# Antibody Contacts with a DUF2188 Domain

The target is a DUF2188 domain-containing protein from Alphaproteobacteria, possibly a single domain of it.

Target sequence: MATAAIHIVPDDSFDDWIVRGDIGDEFGHYPTREAAERVAEAIAQQRETELVVHLPDGRTTCRSFAKGWLARLFRR

Starting antibody Fv: VH: EVKLVESGEGLVKPGGSLKLSCAASGFTFSSYRMSWVRQTPEKRLDWVAYISRGGSSTYYADTVKGRFTISRDNARNTLYLQMSSLKSEDTAMYYCTRGMDARYYLYMDVWGTGTTVTVSS VL: DIVMTQSQKFMSTSVGDRVSVTCKASQNILDDLAWYQQKSGQSPKVVIYSASDRYSGVPDRFTGSGSGTDFTLTISNVQSEDLAEYFCHQSFTFPQTFGGGTKLEIK

The two are predicted to dock like this:
């Protein structure tokens, strides 16, 4: 099973960008989306999991840092 | 001149309560994230609590979670820390701090003069 | 929690010397590190942020370096007013954490 995804969520008043896990365990609050993405990418890369960005309009984007067998195959 | 001045110092018994205030002046208070940081008698710096500019988001150190409440009144340029169920390990100098955005993260560019909380039987 | 370790509790130096204060993070914190100076009887003051950027008004003899887990504050041409305790601080993730401090003494 893949590890828990890392989420970037704007707070209710759009003051902060919050980096958290699947169950709402908060890693930190950041002044900009760019700052939150920088931290969340580092965490998601280390944990080899997905990064989900929740936009203010309700859309989401997803990037995967999970290693797959196809990636291992291409590296050989 | 940018200033942060804490007040509300006290000597309290374990289990007691105390409310700290921090008066801000010389800057647009509502534009800044704020924190409380304490310094123990051993001079260790412990971050205590964080609050967002509008007050909608807060975060607490595990050692104070459920016992302390950070809040702000932007109309009065004041930051608060309500402390309850106080323990001897809460004895410290408490600093009000202004968070400055370093583009990617926060650092504390203005610190208050500090106010002392002593918890002893 | 990210543990910030300053292995040198005390350092002695002389005016005009070069001294380096080290800080090690228990995990990669990118460059989300600040250095604070605290003189006796005063509140801490930030001297370096983003690992290497000098705060406004800080003399250029203060230099921050490093990234990831290993960070250094270097003071060249040490002056008597640099007598202080120096703390590193990370805000990469909550809880924000500080190093234990390094007290710089001037001979």
């Amino acid at each position: 099973m893949a590890t828990a995804a890392i989420h970037i969520v704007p707070d209710d008043s759009f003051d902060d960008w919050i980096v958290r896990g699947d169950i709402g365990d908060e890693f930190g609050h950041y002044p900009t989306r760019e700052a939150a993405e920088r931290v969340a990418e580092a965490i998601a890369q280390q944990r080899e999991t997905e990064l989900v960005v929740h936009l203010p309009d309700g859309r989401t984007t997803c990037r995967s840092f999970a290693k797959g067998w196809l990636a291992r195959l291409f590296r050989r | 001149e940018v200033k942060l001045v804490e007040s509300g110092e006290g000597l309290v018994k374990p289990g007691g309560s105390l409310k700290l205030s921090c008066a801000a002046s010389g800057f647009t208070f509502s534009s800044y994230r704020m924190s409380w940081v304490r310094q123990t008698p051993e001079k260790r710096l412990d971050w205590v609590a964080y609050i967002s500019r509008g007050g909608s988001s807060t975060y607490y150190a595990d050692t104070v979670k459920g016992r302390f409440t950070i809040s702000r009144d932007n109309a009065r340029n004041t930051l608060y820390l309500q402390m309850s169920s106080l323990k001897s390990e809460d004895t410290a100098m408490y600093y009000c701090t202004r968070g400055m955005d370093a583009r990617y993260y926060l650092y504390m560019d203005v610190w208050g003069t500090g106010t002392t909380v002593t918890v002893s039987s | 929690d990210i543990v910030m370790t300053q292995s040198q509790k005390f350092m002695s130096t002389s005016v005009g010397d070069r001294v380096s204060v080290t800080c090690k993070a228990s995990q990669n914190i990118l460059d989300d590190l600040a250095w604070y100076q605290q003189k006796s009887g005063q509140s801490p003051k930030v001297v370096i942020y983003s690992a290497s950027d000098r705060y406004s008004g800080v003399p250029d003899r203060f230099t921050g370096s490093g990234s990831g887990t290993d960070f250094t504050l270097t003071i060249s041409n040490v002056q008597s007013e640099d007598l202080a305790e120096y703390f590193c601080h990370q805000s990469f993730t909550f809880p924000q954490t500080f190093g234990g401090g390094t007290k710089l003494e001037i001979k």

The site comprises an acidic patch (Asp11, Asp15, Asp16), a strand (Phe27 to Tyr30) and a helical face (Glu34 to Gln46). All structures and binding outcomes here are computed predictions, not assay measurements.

Numbering is sequential along each chain. H: and L: mark the antibody's heavy and light chains, and unprefixed residues belong to the target. Each round mutates the parent, the best design so far.

## The heavy chain at the acidic patch and helix

Round 1 introduces H:p.Arg53His, replacing an arginine that forms a salt bridge and a hydrogen bond with Asp15. The variant is predicted to bind more strongly and becomes the parent. The histidine packs on Asp15, H:Ser56 gains a backbone bond there, and H:Ser57 switches from Asp11 to Asp16 and His29. This bonding apparently outweighs the lost salt bridge.

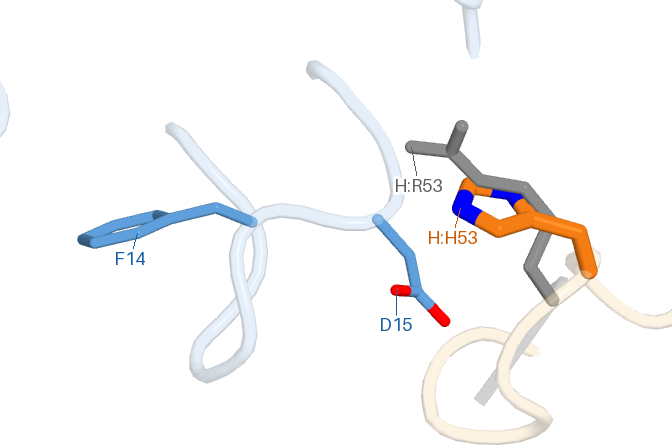
H:p.Arg53His beside Phe14 and Asp15, with the old side chain gray, the new orange and the target blue. Only one of the repeated predictions is pictured each time, with dashes for its possible hydrogen bonds; the description keeps to bonds found in a majority of the models.

In round 2, H:p.Ser56Arg replaces a serine hydrogen-bonded to Asp11 and Asp15. It renders predicted binding far weaker. No reliable pose emerges, suggesting that arginine is too bulky here despite its complementary charge.

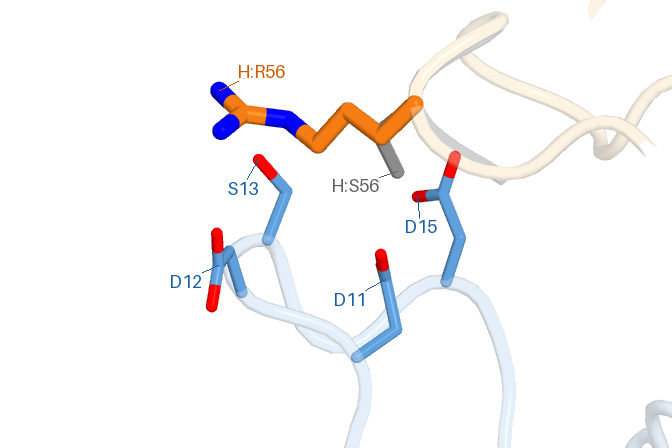
H:p.Ser56Arg overlaid on the parent's pose, near Asp11 and Asp15.

Round 3 combines H:p.Ser52Val and H:p.Tyr104Asp. The serine hydrogen-bonds to Asp15, while the tyrosine bonds to Glu34 and packs along the helix. The prediction is a much worse binder. Its placement is uncertain: valine lacks the hydroxyl, and aspartate may repel Glu34.

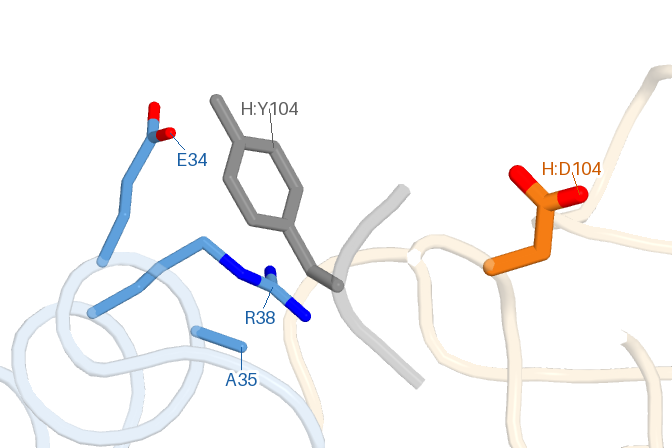
H:p.Tyr104Asp overlaid on the parent's pose, near Glu34, Ala35 and Arg38.

Round 4 pairs H:p.Tyr104His, at that same helix contact, with L:p.Phe94Tyr, whose phenylalanine packs on Gly28 and His29 and bonds backbone to backbone with Phe27. The variant seems, by prediction, to bind far less strongly. L:Tyr94 adds packing on Phe27, but H:His104 finds no stable contact, plausibly the main cost in this parent.

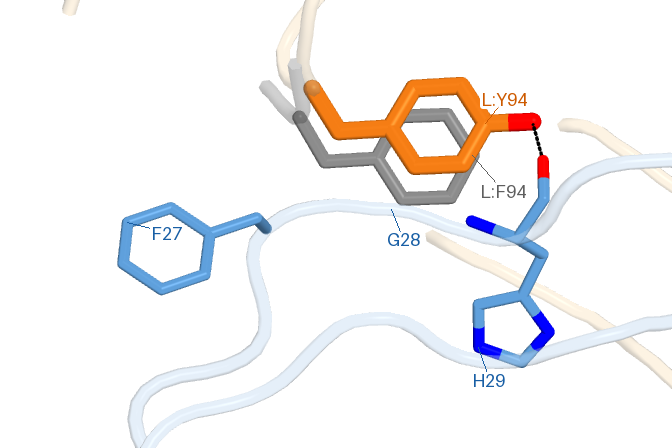
L:p.Phe94Tyr beside Phe27, Gly28 and His29.

Round 5 introduces H:p.Gly54Arg and H:p.Arg103Asp. The glycine's backbone bonds to Asp15, and the arginine only grazes Ala35. The pair lowers predicted potency. H:Arg54 gains a salt bridge to Asp15, but H:Gly55 loses its bond there and H:Asp103 makes only marginal contacts. Loop distortion or negative charge near Glu34 could be responsible.

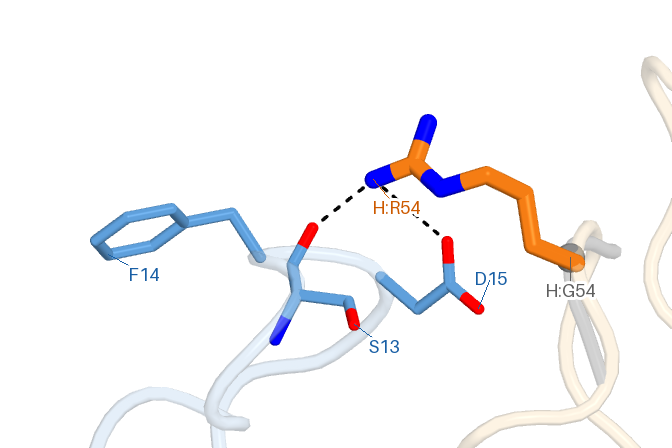
H:p.Gly54Arg beside Ser13, Phe14 and Asp15.

In round 6, H:p.Ser56Phe and H:p.Ser57Gln replace the serines bonded to the acidic patch and His29. This is probably a much worse binder, the model indicates. It has no dependable pose, again suggesting limited room.

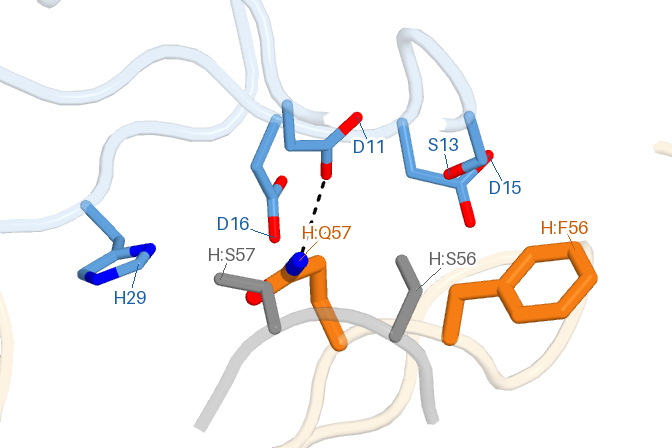
H:p.Ser56Phe and H:p.Ser57Gln near Asp11, Asp15, Asp16 and His29.

## Both chains along the helix and strand

Round 7 introduces L:p.Gln27Leu, where glutamine brushes Gln46. Predicted binding is weaker than the parent's. Leucine makes no lasting contact, but so small a change hardly explains the decline.

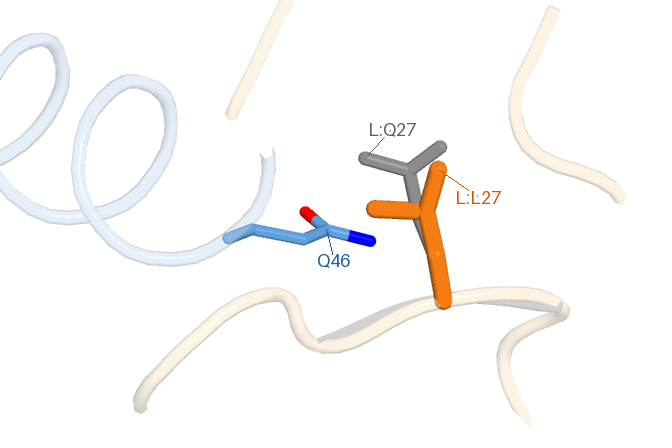
L:p.Gln27Leu near Gln46.

Round 8 combines H:p.Tyr105Gln and L:p.Asp32Phe. The tyrosine grazes Arg38, with which the aspartate forms a salt bridge. The mutations raise predicted potency, and both are carried forward. H:Gln105 remains peripheral, whereas L:Phe32 packs on Arg38 and Val39. Covering nonpolar surface may be worth more than the salt bridge, although neither mutation is tested alone.

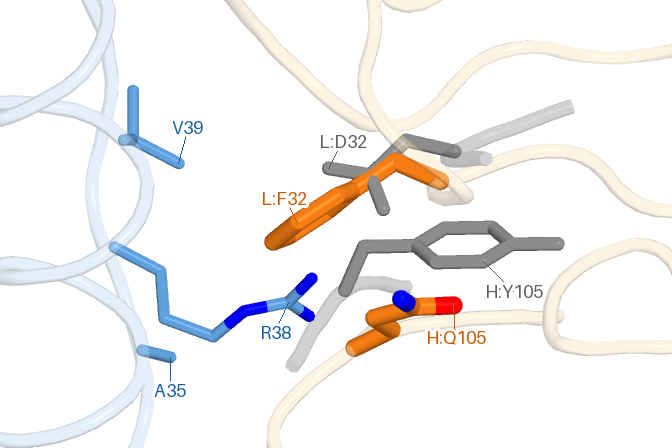
L:p.Asp32Phe and H:p.Tyr105Gln beside Ala35, Arg38 and Val39.

In round 9, H:p.Ser57Asn and L:p.Phe94Arg replace the serine bonded to Asp16 and His29 and the ring lying on the strand. The change is computed to be roughly neutral, and the parent stays. H:Asn57 bonds to Asp11 and Asp16, while L:Arg94 bridges to Glu26 and bonds to His29. Contacts lost between H:His53 to H:Gly55 and Asp15 may cancel these gains.

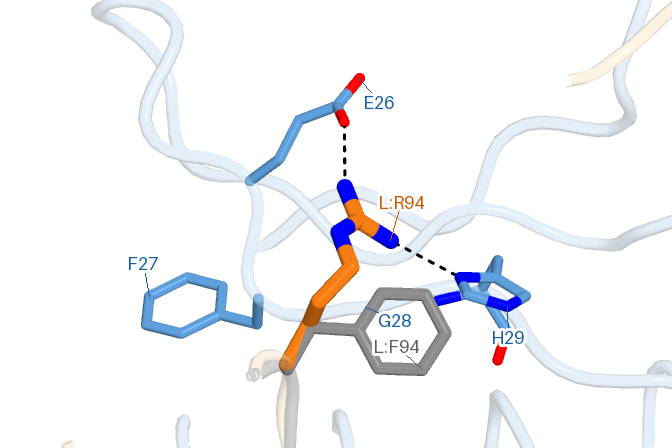
L:p.Phe94Arg beside Glu26 to His29.

Round 10 applies H:p.Tyr104His and L:p.Phe94Tyr to the current parent, where H:Tyr104 packs on Thr32 and Glu34 and L:Phe94 still lies on the strand. The variant is predicted to bind more strongly and becomes the parent. H:His104 now hydrogen-bonds to Thr32 and packs on Ala35, while L:Tyr94 again adds packing on Phe27. The reversal from round 4 suggests that the round 8 mutations let histidine settle against the target.

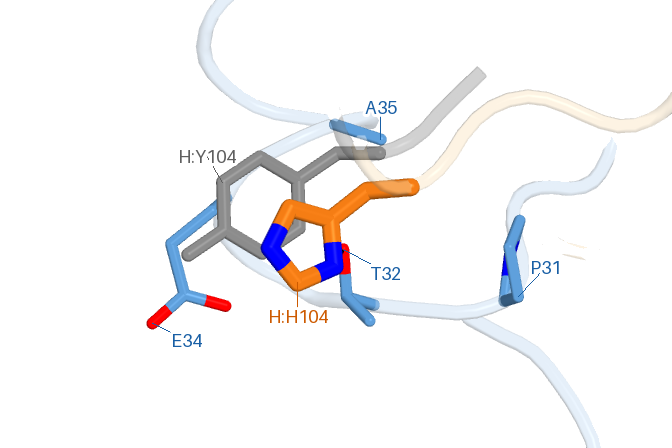
H:p.Tyr104His beside Pro31, Thr32, Glu34 and Ala35.

## The hydrophobic face and the surroundings of Asp16

In round 11, L:p.Phe92Trp enlarges a ring packed on Val39, Ala42 and Ile43. It renders the modelled binder far less potent. The backbone bond to Tyr30 survives, but the Ile43 contact disappears and L:Leu30 leaves Arg38 and Ala42. Tryptophan probably fits this surface poorly and displaces its neighbour.

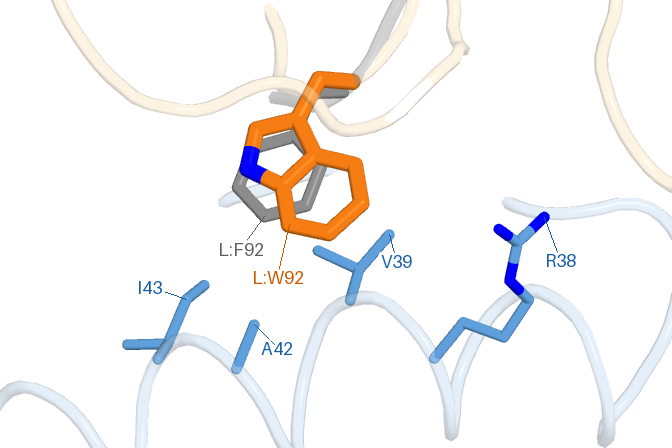
L:p.Phe92Trp beside Val39, Ala42 and Ile43.

Round 12 introduces H:p.Arg33Asp and H:p.Tyr50Asp. The arginine bridges to Asp16 and contacts Asp15 and Pro31; the tyrosine bonds to Asp16 and packs on His29. A much worse binder is predicted. No credible pose is found, consistent with two new carboxylates repelling the acidic patch.

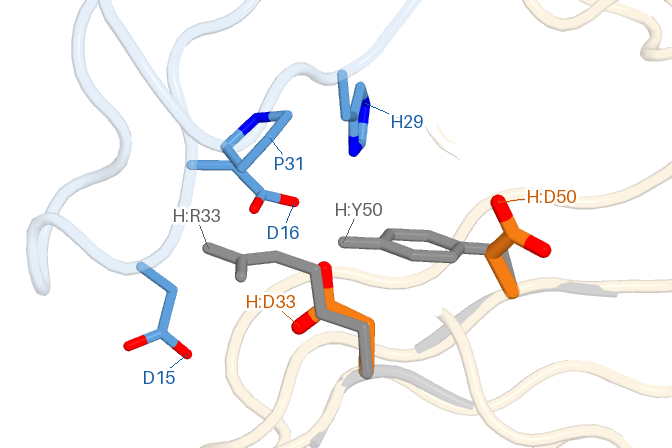
H:p.Arg33Asp and H:p.Tyr50Asp overlaid on the parent's pose, near Asp15, Asp16, His29 and Pro31.

In round 13, H:p.Tyr50Thr and H:p.Ser57Ala alter two residues that each contact Asp16 and His29. Binding appears far weaker in the model. Threonine makes no persistent contact and alanine only skims the patch, so the loss of both hydrogen bonds to Asp16 is a likely cause.

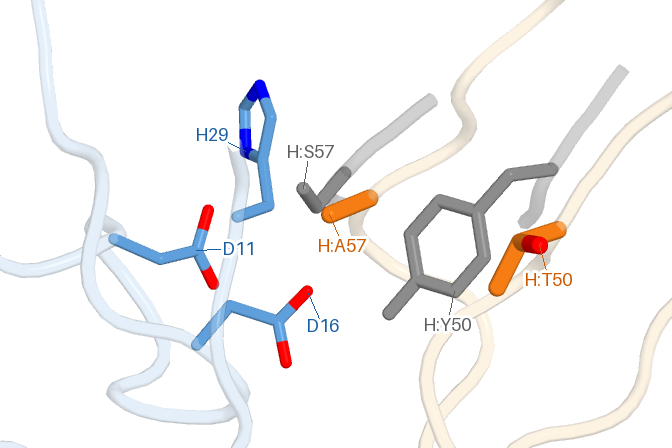
H:p.Tyr50Thr and H:p.Ser57Ala near Asp11, Asp16 and His29.

Round 14 pairs L:p.Phe92Tyr, at the ring against the helix, with L:p.Thr93Ser, where threonine packs on Phe27. Together they sharply reduce predicted potency. L:Tyr92 loses Ala42 and Ile43, and L:Ser93 only brushes Phe27 and Tyr30. Adding a hydroxyl and removing a methyl may both loosen nonpolar packing.

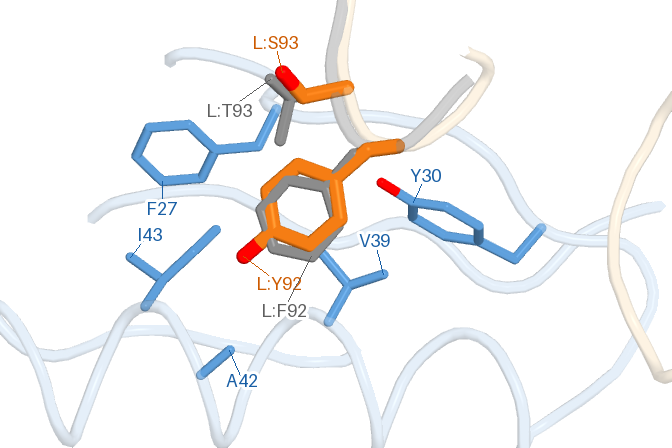
L:p.Phe92Tyr and L:p.Thr93Ser near Phe27, Val39, Ala42 and Ile43.

Round 15 introduces H:p.Gly55Leu at a glycine whose backbone bonds to Asp15. The predicted effect is about neutral, and the parent is retained. The backbone bonds from H:Leu55 and H:Ser56 to Asp15 are lost, perhaps offset by a new bond from H:Ser57 to Asp11.

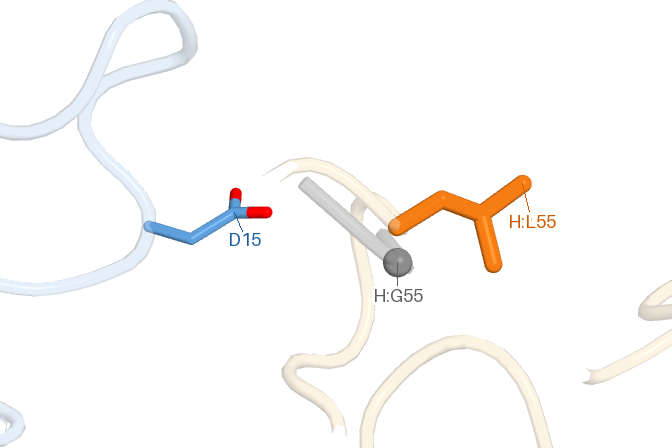
H:p.Gly55Leu beside Asp15.

Round 16 combines H:p.Arg33Asp, at the salt bridge to Asp16, with L:p.Gln27Tyr, where glutamine grazes Gln46. The variant is expected to bind less strongly. L:Tyr27 bonds to and packs on Gln46, but H:Asp33 sits close to Asp16, and H:His104 loses its bond to Thr32. Charge repulsion probably outweighs the peripheral gain.

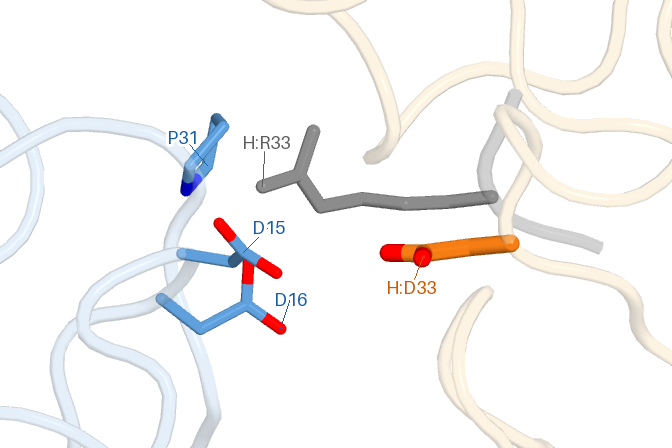
H:p.Arg33Asp near Asp15, Asp16 and Pro31.

In round 17, H:p.Arg33Lys and L:p.Thr93Trp replace that same arginine and the threonine on Phe27. They render predicted binding far weaker. Lysine keeps the salt bridge but loses Asp15 and Pro31. Tryptophan packs widely, reaching Val19, Val39 and Ile43, yet H:Ser52 and H:Gly54 release Asp15. Its bulk may shift the antibody, or lysine may be an inadequate substitute.

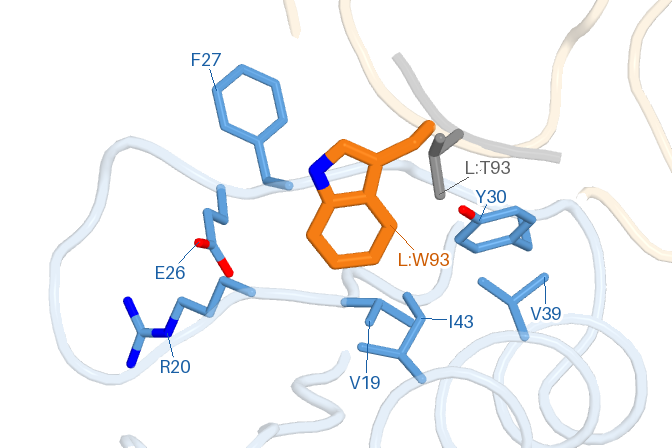
L:p.Thr93Trp among Val19, Glu26, Phe27, Val39 and Ile43.

Round 18 introduces L:p.Phe32Gly and L:p.Thr93Arg, whose original side chains pack on Val39 and Phe27, respectively. The prediction is a much worse binder. The pose is unresolved, possibly because glycine leaves a gap while arginine forces charge into a nonpolar region.

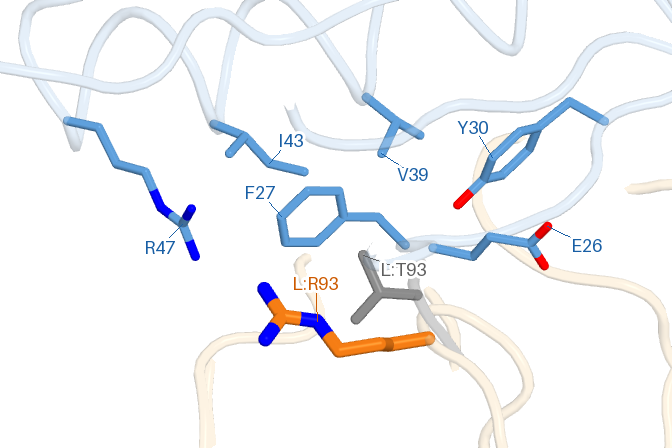
L:p.Thr93Arg near Phe27, Tyr30, Val39 and Ile43.

## What the target wants from a binder

The best design comes from round 10 and carries H:p.Arg53His, H:p.Tyr104His, H:p.Tyr105Gln, L:p.Asp32Phe and L:p.Phe94Tyr. It is predicted to bind far better than the starting antibody, with a confidently modelled interface.

Final sequence: VH: EVKLVESGEGLVKPGGSLKLSCAASGFTFSSYRMSWVRQTPEKRLDWVAYISHGGSSTYYADTVKGRFTISRDNARNTLYLQMSSLKSEDTAMYYCTRGMDARHQLYMDVWGTGTTVTVSS VL: DIVMTQSQKFMSTSVGDRVSVTCKASQNILDFLAWYQQKSGQSPKVVIYSASDRYSGVPDRFTGSGSGTDFTLTISNVQSEDLAEYFCHQSFTYPQTFGGGTKLEIK

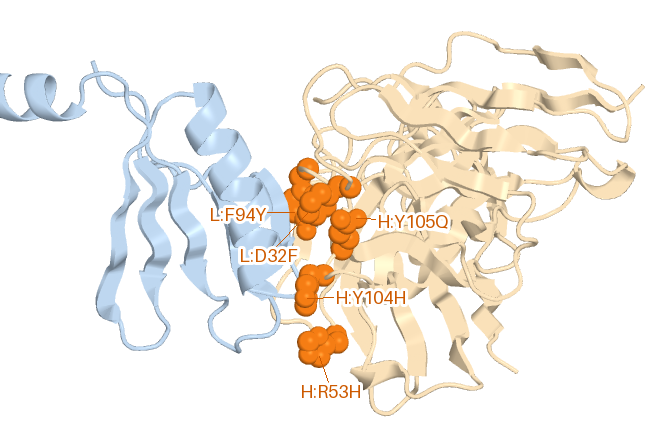
The final complex, with the target pale blue, the antibody pale orange and mutated side chains as orange spheres.

At the acidic patch, the predictions favor H:Arg33 and H:Tyr50 holding Asp16, with a compact hydrogen-bonding loop alongside: H:Ser52, H:His53, H:Gly54, H:Ser56 and H:Ser57. H:Gly55 tolerates leucine.

On the helix and strand, they favor closely fitted nonpolar packing: L:Leu30, L:Phe32 and L:Phe92 against the helix, and L:Thr93 and L:Tyr94 against Phe27. L:Asp31 retains a salt bridge to Arg38. H:His104 suits Thr32, but its pairing with L:Tyr94 is favored only once L:Phe32 and H:Gln105 are present.

The predictions argue against acidic residues facing Asp16, bulk in place of H:Ser56, and larger or more polar rings in place of L:Phe92. Extra salt bridges or broader packing bring no predicted gain in the variants that also lose contacts with Asp15.